The starting design was a nanobody (VHH) of 118 residues, modelled against a helical surface of a DUF465 domain-containing protein from Sphingomonadales. Every structure and binding effect described here was computed, not measured.

Target sequence: MSQHTPNELTKIFARDREVVTRLKASDAHFARLADEYHEVNRQVHRIEAETEAASDERFETLKKQRLKLLDELTAIVSHARTAA

Starting design: EVQLVESGGGLVQPGGSLTLSCAASGFTFSRYLMAWYRQAPGKKRELVAGVSPFGNTLYMDSVKGRFTISRDNAKNSVYLQMNSLRAEDTAVYYCAAEELLSTDPAYWGQGTLVTVSS

Here is the predicted structure of the unmutated complex.
Amino acid sequence: MSQHTPNELTKIFARDREVVTRLKASDAHFARLADEYHEVNRQVHRIEAETEAASDERFETLKKQRLKLLDELTAIVSHARTAA
Amino acid sequence: EVQLVESGGGLVQPGGSLTLSCAASGFTFSRYLMAWYRQAPGKKRELVAGVSPFGNTLYMDSVKGRFTISRDNAKNSVYLQMNSLRAEDTAVYYCAAEELLSTDPAYWGQGTLVTVSS
Repeated sequence: MSQHTPNELTKIFARDREVVTRLKASDAHFARLADEYHEVNRQVHRIEAETEAASDERFETLKKQRLKLLDELTAIVSHARTAA
Repeated sequence: EVQLVESGGGLVQPGGSLTLSCAASGFTFSRYLMAWYRQAPGKKRELVAGVSPFGNTLYMDSVKGRFTISRDNAKNSVYLQMNSLRAEDTAVYYCAAEELLSTDPAYWGQGTLVTVSS
């Protein structure tokens, strides 16, 4: 059974997949943020699935980091959608 | 002058509900991550829920499904709807504002006490 990580950007931005694909290819800043989001999201889900131990403080920090990355990604996608 | 002013705290029975409100002024509210933290006696302050400028939310596992955070940018306000309250939810609840590029809140409110007791 393949493992699917919840909160993947492809699902969050399902209605903007072409915009996201373009941004990942052409905007280095967006690409770096997307990669960081994926890494943080994987860490959060490993902790939620109990396959990785973490302190409460680290779990809290990771969840905040994921939210901030998502919001920054959302801002860029939203701007690219309306500017195009 | 930056102000975050919490209200809505009080005494409630287990299983009850409360809505906390936080009114903000003195900064560009719509650009901040808004969060609720809480601190029970003898414990460190902990994150409860957060809402980003674009409306993305987070919840700590202890409150997920029971608490709902929301914001109204037109009123410079953030809310915490607390349902199915338990004794362990007893704490002083703090509103906080955090810049997206920062790792810690820049502004804190004074707190509002929530007591869940029979």

Residues are numbered sequentially along each chain, not by an antibody scheme. The binder's CDR2 loop lay along the target from K63 to A75, covering the hydrophobic L67 and L70 and hydrogen bonding to D71. From CDR1, L33 rested on target L67 and K68, while E98 of CDR3 paired with target K64 and K68. The framework also took part: Y37 hydrogen bonded to target K64, L47 and M60 met target E60, and D61 formed a salt bridge with target K63, close to the target's like-charged E48.

Each trial mutated the best binder so far, called the incumbent.

## Trial 1: positions 53, 58 and 98

The mutations were P to K at position 53, L to W at position 58 and E to D at position 98. P53 had touched target D71, L58 had lain against target K64 and L67, and E98 had formed salt bridges with target K64 and K68. After these mutations, the binder was predicted to bind far more loosely. No reliable pose emerged, so the cause remained open.

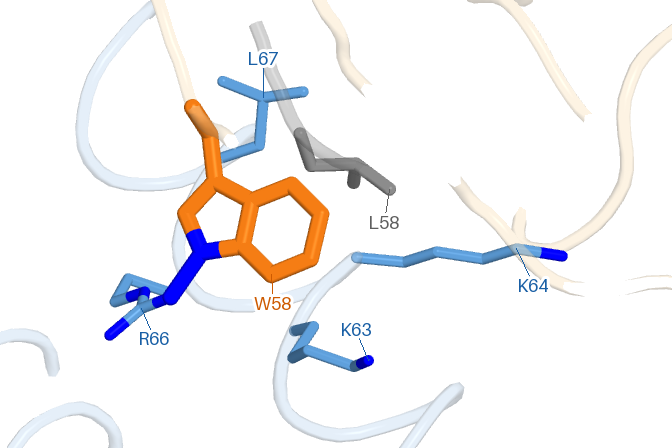
L to W at position 58 beside target K63, K64, R66 and L67, with the old side chain gray, the new one orange and target residues blue. Here and below, any dashes link polar atoms that lie close in one sampled model; the discussion ignores those that don't recur across predictions.

## Trial 2: positions 52, 55 and 58

Within CDR2, S to M at position 52 and G to N at position 55 joined L to W at position 58. S52 had nestled against target L67 and D71, hydrogen bonding to the latter; G55 had grazed D71, and L58 had covered K64 and L67. The variant was expected to bind far less tightly than the incumbent and could not be placed with confidence. Bulky W58, shared with trial 1, was a suspect but had not been tested alone.

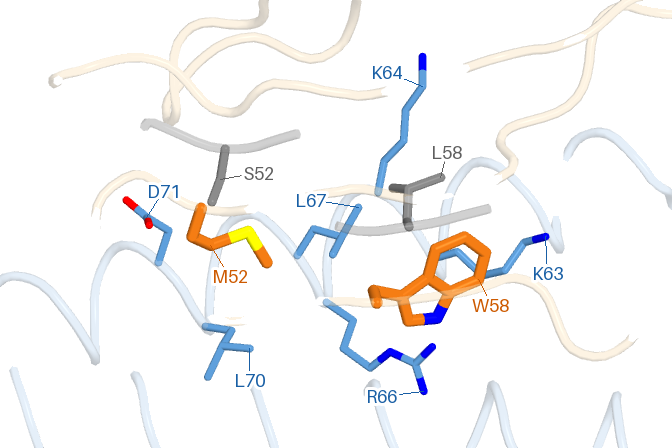
L to W at position 58 and S to M at position 52, with target K63, K64, L67, L70 and D71.

## Trial 3: position 59

Y to F at position 59 removed a hydroxyl from a CDR2 residue whose backbone hydrogen bonded to target K63. Predicted binding was about flat, and the incumbent stayed. The bond survived, and binder K64 gained a salt bridge with target E48. A backbone contact presumably had little need of the hydroxyl.

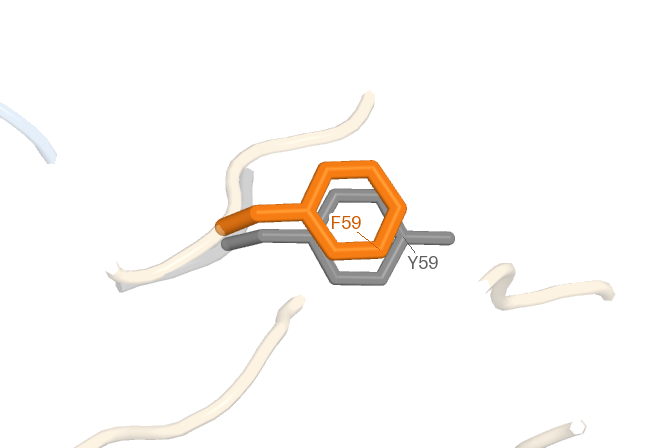
Y to F at position 59, with no target residue near enough to draw.

## Trial 4: position 52

S to W at position 52 put a large ring where serine had met target L67 and D71. Put simply, the modelled binder stuck less tightly. W52 still hydrogen bonded to D71 and lay against target L67, L70 and T74, but the binder sat differently, suggesting that the original arrangement could not accommodate it.

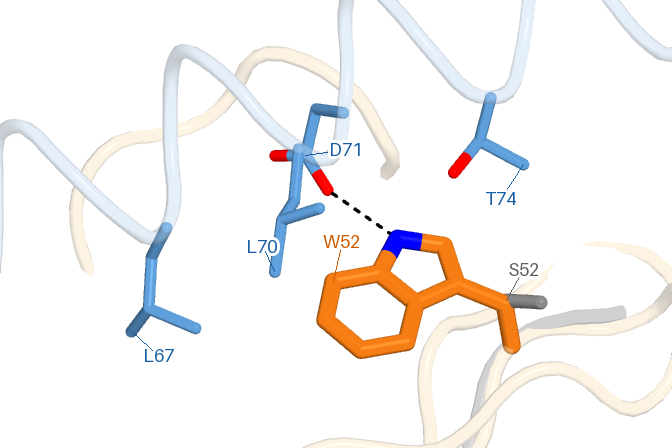
S to W at position 52 near target L67, L70, D71 and T74, with the old binder overlaid on the new pose.

## Trial 5: positions 54 and 59

F to W at position 54 came with Y to F at position 59. In CDR2, F54 had covered target D71, T74 and A75 with its backbone bonded to D71, while the Y59 backbone had held target K63. After these mutations, the binder was predicted to bind tighter, and it became the incumbent. W54 kept the old contacts and reached target S78, whereas F59 only brushed K63. Since F59 alone had been neutral, W54 probably supplied the gain, though not necessarily through its longer reach.

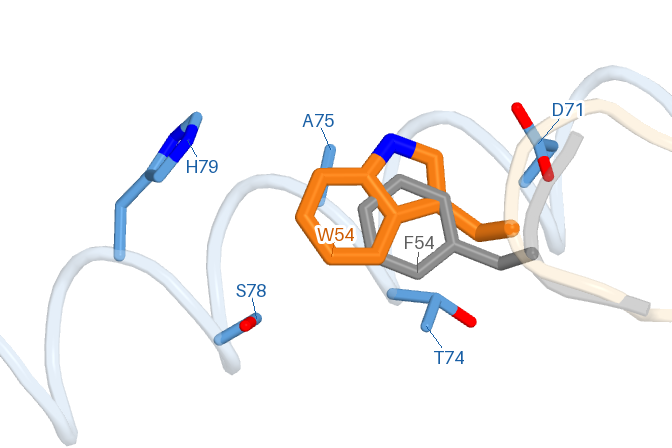
F to W at position 54, with target D71, T74, A75, S78 and H79.

## Trial 6: positions 58 and 99

L to W at position 58 was paired with E to S at position 99 in CDR3. L58 had rested on target K64 and L67, and E99 had scarcely reached target K68. The variant was expected to bind far less tightly than the incumbent and had no dependable pose. Because E99 contributed so little contact, crowding by W58 seemed the likelier cause.

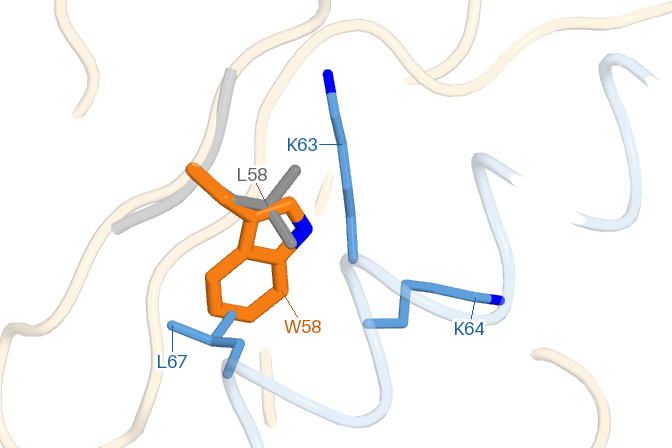
L to W at position 58, overlaid on the earlier pose, with target K63, K64 and L67.

## Trial 7: position 58

L to V at position 58 shortened the side chain lying on target K64 and L67. Computed binding was down against the incumbent. V58 touched target K63 and L67. Binder N56 and L100 gained packing on target L67 and D71 respectively, but binder L47 lost its hold on target E60, and N56 lost a hydrogen bond to target T74. The shorter, branched valine may have shifted how the binder sat.

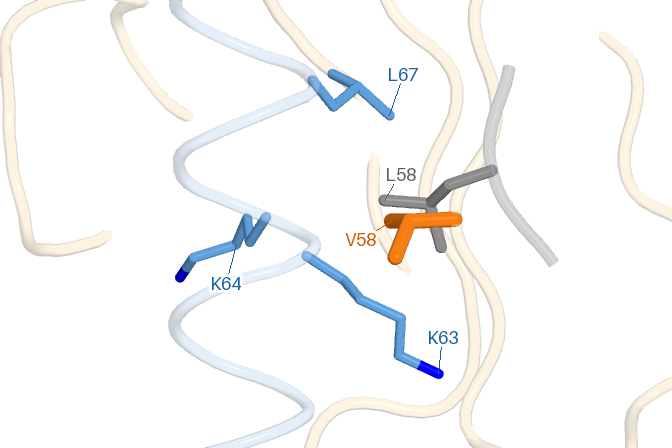
L to V at position 58, with target K63, K64 and L67.

## Trial 8: positions 52 and 53

The mutations were S to N at position 52 and P to N at position 53. S52 had contacted target L67 and hydrogen bonded to D71, which P53 only skimmed. Put simply, the modelled binder stuck far less tightly. Without a trustworthy pose, losing serine's fit could not be distinguished from losing proline's rigidity.

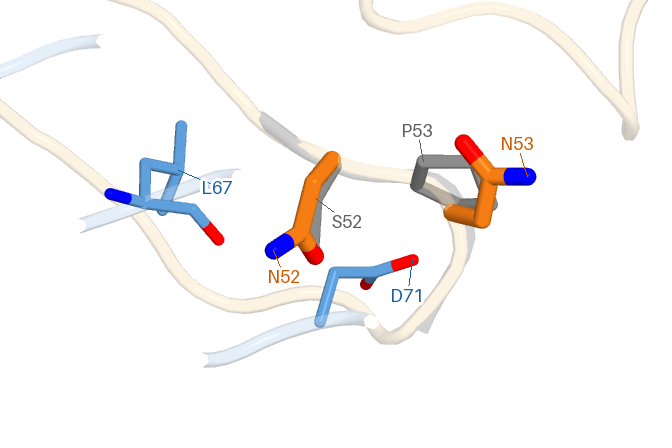
S to N at position 52 and P to N at position 53, overlaid on the earlier pose, with target L67 and D71.

## Trial 9: positions 33 and 54

L to I at position 33 accompanied W to R at position 54. L33 had touched target L67 and K68, and W54 had spanned target D71, T74, A75 and S78. After these mutations, the binder was predicted to bind about as before, so the incumbent stayed. I33 kept leucine's contacts. R54 gave up S78 but added a salt bridge with D71, and binder K64 paired with target E48. Charge pairing may have offset the lost packing.

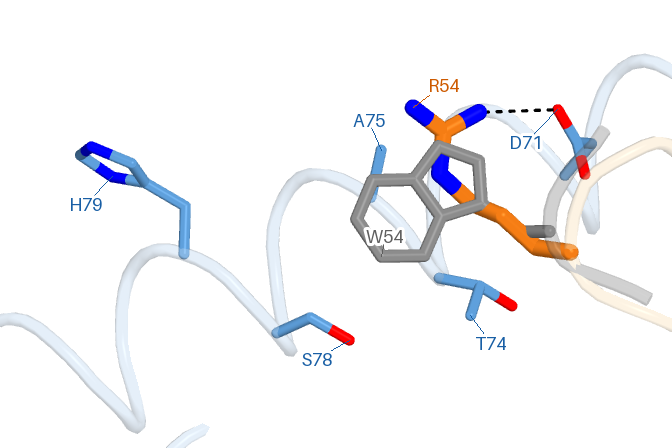
W to R at position 54, with target D71, T74, A75, S78 and H79.

## Trial 10: position 56

N to S at position 56 shortened a CDR2 residue that had leaned on target L70 and hydrogen bonded to target T74. The variant was expected to bind far less tightly than the incumbent. No reliable pose was found, but serine was plausibly too short to replace the amide's contacts.

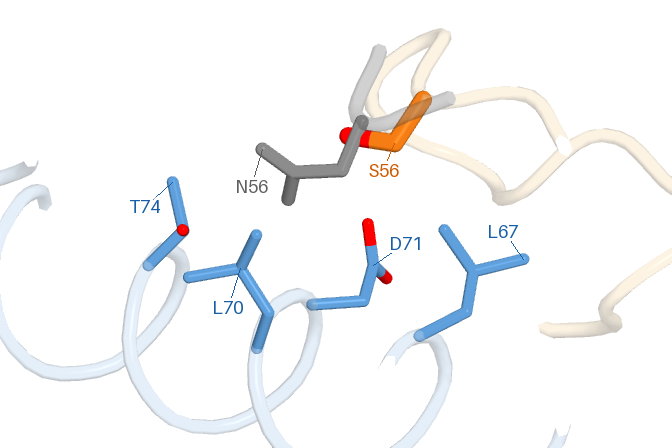
N to S at position 56, with target L67, L70, D71 and T74.

## Trial 11: position 52

S to N at position 52 was now tried alone, replacing the serine against target L67 and D71. Predicted binding was sharply down, with no convincing placement. This mutation was therefore enough to produce a loss like that of trial 8. Asparagine can also donate hydrogen bonds, so serine's particular size and geometry probably mattered.

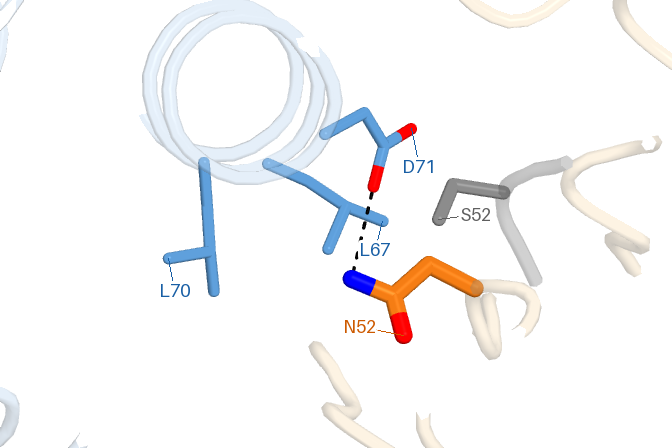
S to N at position 52, with target L67, L70 and D71.

## Trial 12: positions 53, 54 and 57

This trial combined P to H at position 53, W to M at position 54 and T to M at position 57. P53 and T57 had only brushed target D71 and L67 respectively, while W54 had covered D71, T74, A75 and S78. Put simply, the modelled binder stuck much as before, and the mutations were not kept.

H53 pressed on D71, while M54 lost S78 and the backbone bond to D71. Binder M60 gained packing on target F59 and E60, and binder K64 paired with target E48. However, binder L33 and E98 lost packing on target K68, as did S52 on D71. Gains and losses may have cancelled.

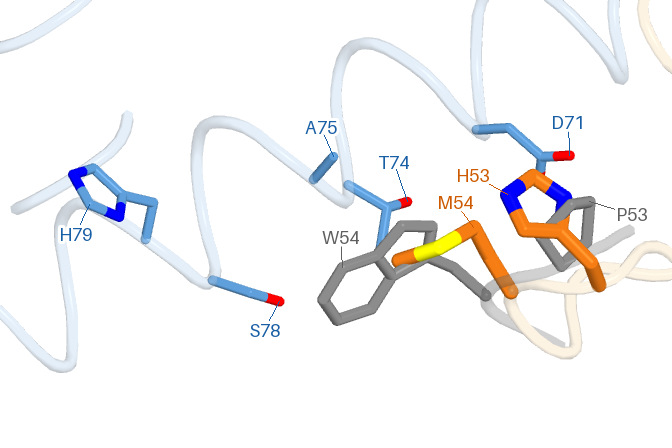
W to M at position 54 and P to H at position 53, with target D71, T74, A75 and S78.

## Trial 13: position 54

W to Q at position 54 put a flexible amide in place of the ring on target D71, T74, A75 and S78. After this mutation, the binder was predicted to bind tighter, and it became the incumbent. Q54 kept the backbone bond to D71 and all the packing except that on S78, while binder K44 lost a salt bridge with target E57. These contacts did not explain the gain, though they suggested that reaching S78 was unnecessary.

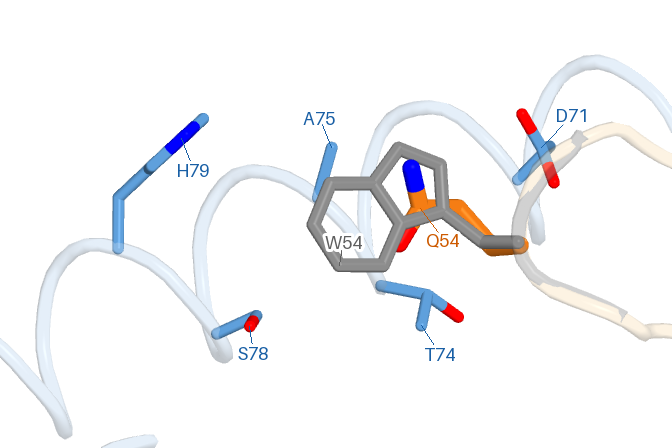
W to Q at position 54, with target D71, T74, A75, S78 and H79.

## Trial 14: positions 98 and 102

In CDR3, E to F at position 98 came with S to G at position 102. E98 had formed salt bridges with target K64 and K68, and the S102 backbone had bonded to K68. The variant was expected to bind far less tightly than the incumbent, and its pose was uncertain. Removing the negative charge facing those lysines was a likely cause, although glycine could also have loosened the loop.

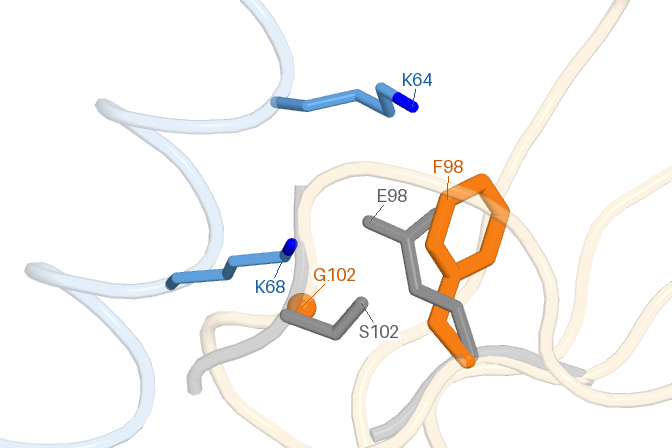
E to F at position 98 and S to G at position 102, overlaid on the earlier pose, with target K64 and K68.

## Trial 15: position 50

G to R at position 50 added a long, positive side chain where CDR2 had just grazed target L67. Computed binding was steeply down, and no credible pose remained. Arginine may have lacked room or been repelled by target K63 and K64.

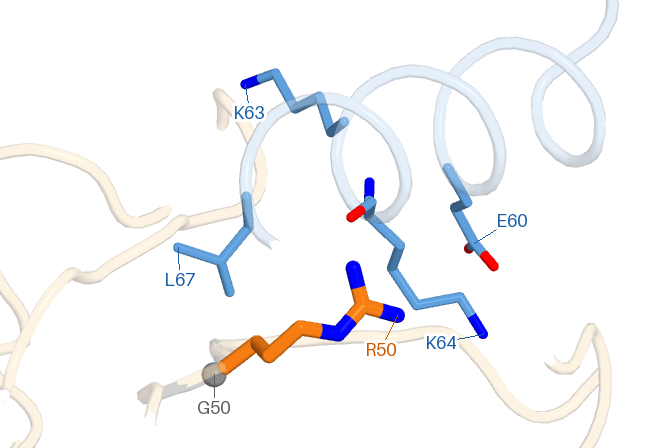
G to R at position 50, overlaid on the earlier pose, with target E60, K63, K64 and L67.

## Trial 16: position 52

S to H at position 52 replaced the serine that touched target L67 and bonded to D71. Put simply, the modelled binder stuck far less tightly, with no settled pose. The site apparently suited a small hydroxyl, although size alone could not explain why the larger tryptophan had cost less.

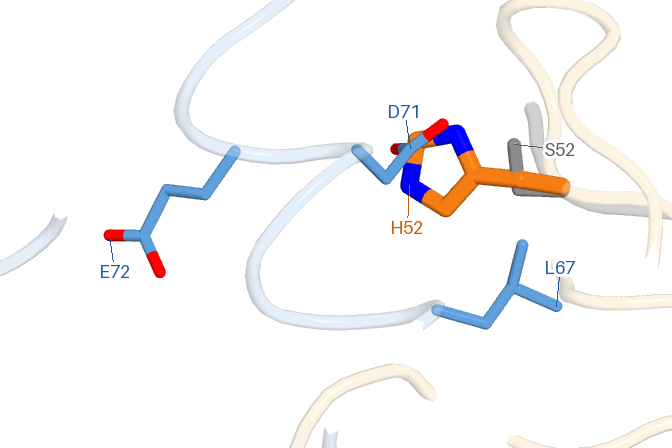
S to H at position 52, overlaid on the earlier pose, with target L67, D71 and E72.

## Trial 17: positions 54, 58 and 100

The mutations were Q to F at position 54, L to F at position 58 and L to I at position 100. Q54 had contacted target D71, T74 and A75, L58 had covered K64 and L67, and L100 had lightly touched K68 and D71. After these mutations, the binder was predicted to bind far more loosely and could not be reliably placed. The starting design had accommodated F54, so suspicion fell again, without proof, on a ring at position 58.

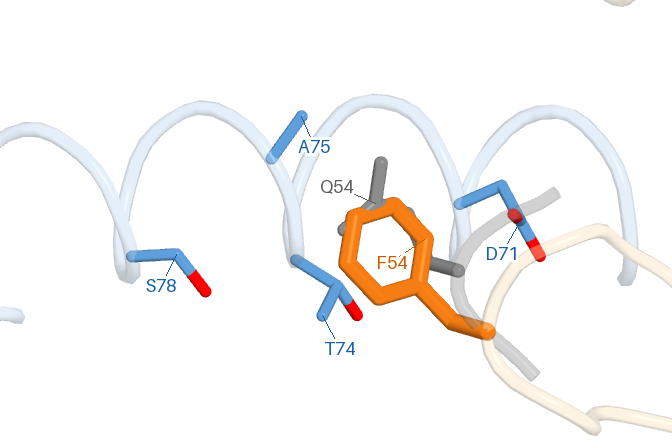
Q to F at position 54, with target D71, T74, A75 and S78.

## Trial 18: positions 32, 59 and 106

This trial made Y to F at position 32, F to Y at position 59 and A to S at position 106. Neither Y32 in CDR1 nor A106 in CDR3 had consistently touched the target, while the backbone of binder F59 had bonded to target K63. The variant was expected to bind more tightly than the incumbent and replaced it. Y59 kept that bond, F32 and S106 made no lasting contact, and binder L58 gained packing on K63. The benefit may have been indirect, and no single mutation could be credited.

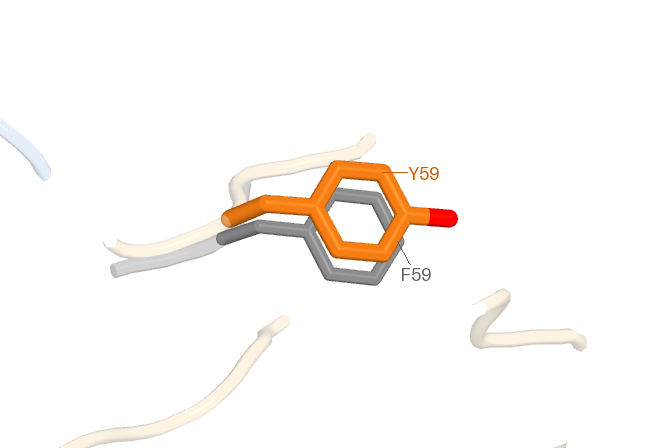
F to Y at position 59, with no target residue near enough to draw.

## Trial 19: positions 33 and 58

L to Y at position 33 was paired with L to K at position 58. L33 had rested on target L67 and K68, and L58 on target K63, K64 and L67. Predicted binding was far down against the incumbent, with no dependable pose. Tyrosine may have crowded L67, or the new lysine may have repelled the target's own.

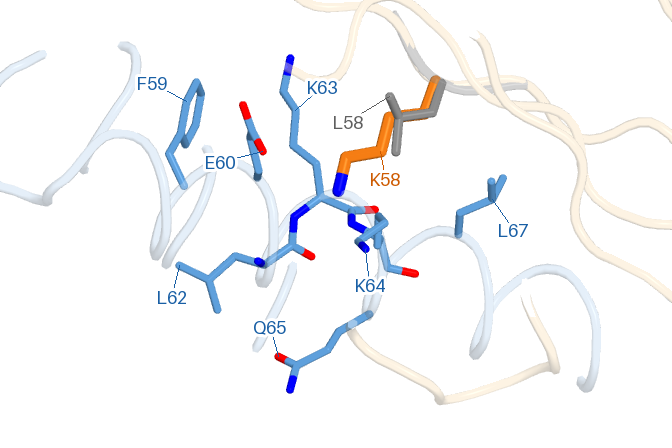
L to K at position 58, overlaid on the earlier pose, with target E60, K63, K64 and L67.

## The best design and what the target favored

The best design came from trial 18 and was predicted to bind far better than the start, with a confidently modelled interface. It carried Y to F at position 32, F to Q at position 54 and A to S at position 106, position 59 having returned to tyrosine.

Final design: EVQLVESGGGLVQPGGSLTLSCAASGFTFSRFLMAWYRQAPGKKRELVAGVSPQGNTLYMDSVKGRFTISRDNAKNSVYLQMNSLRAEDTAVYYCAAEELLSTDPSYWGQGTLVTVSS

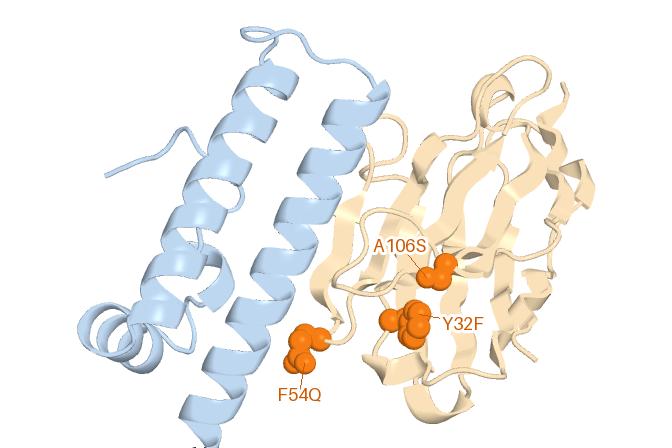
The final complex, with the target pale blue, the binder pale orange and side chains that differ from the start as orange spheres.

The predictions favored a close fit around target L67, with medium aliphatic side chains at binder positions 33 and 58, a small serine at 52 bonding to target D71, and asparagine at 56 reaching target L70 and T74. They also favored keeping acidic E98 opposite target K64 and K68, though it was never changed alone. Framework residues Y37, L47, M60 and D61 held the target's E60 to K64 stretch but went untested. Position 59 accepted either tyrosine or phenylalanine, and position 54 offered the most freedom, with glutamine faring best.

The predictions argued against enlarging S52, shortening N56 or L58, and replacing G50 with arginine. Aromatic or positive side chains at position 58 also looked worth avoiding, although that evidence came only from combined mutations.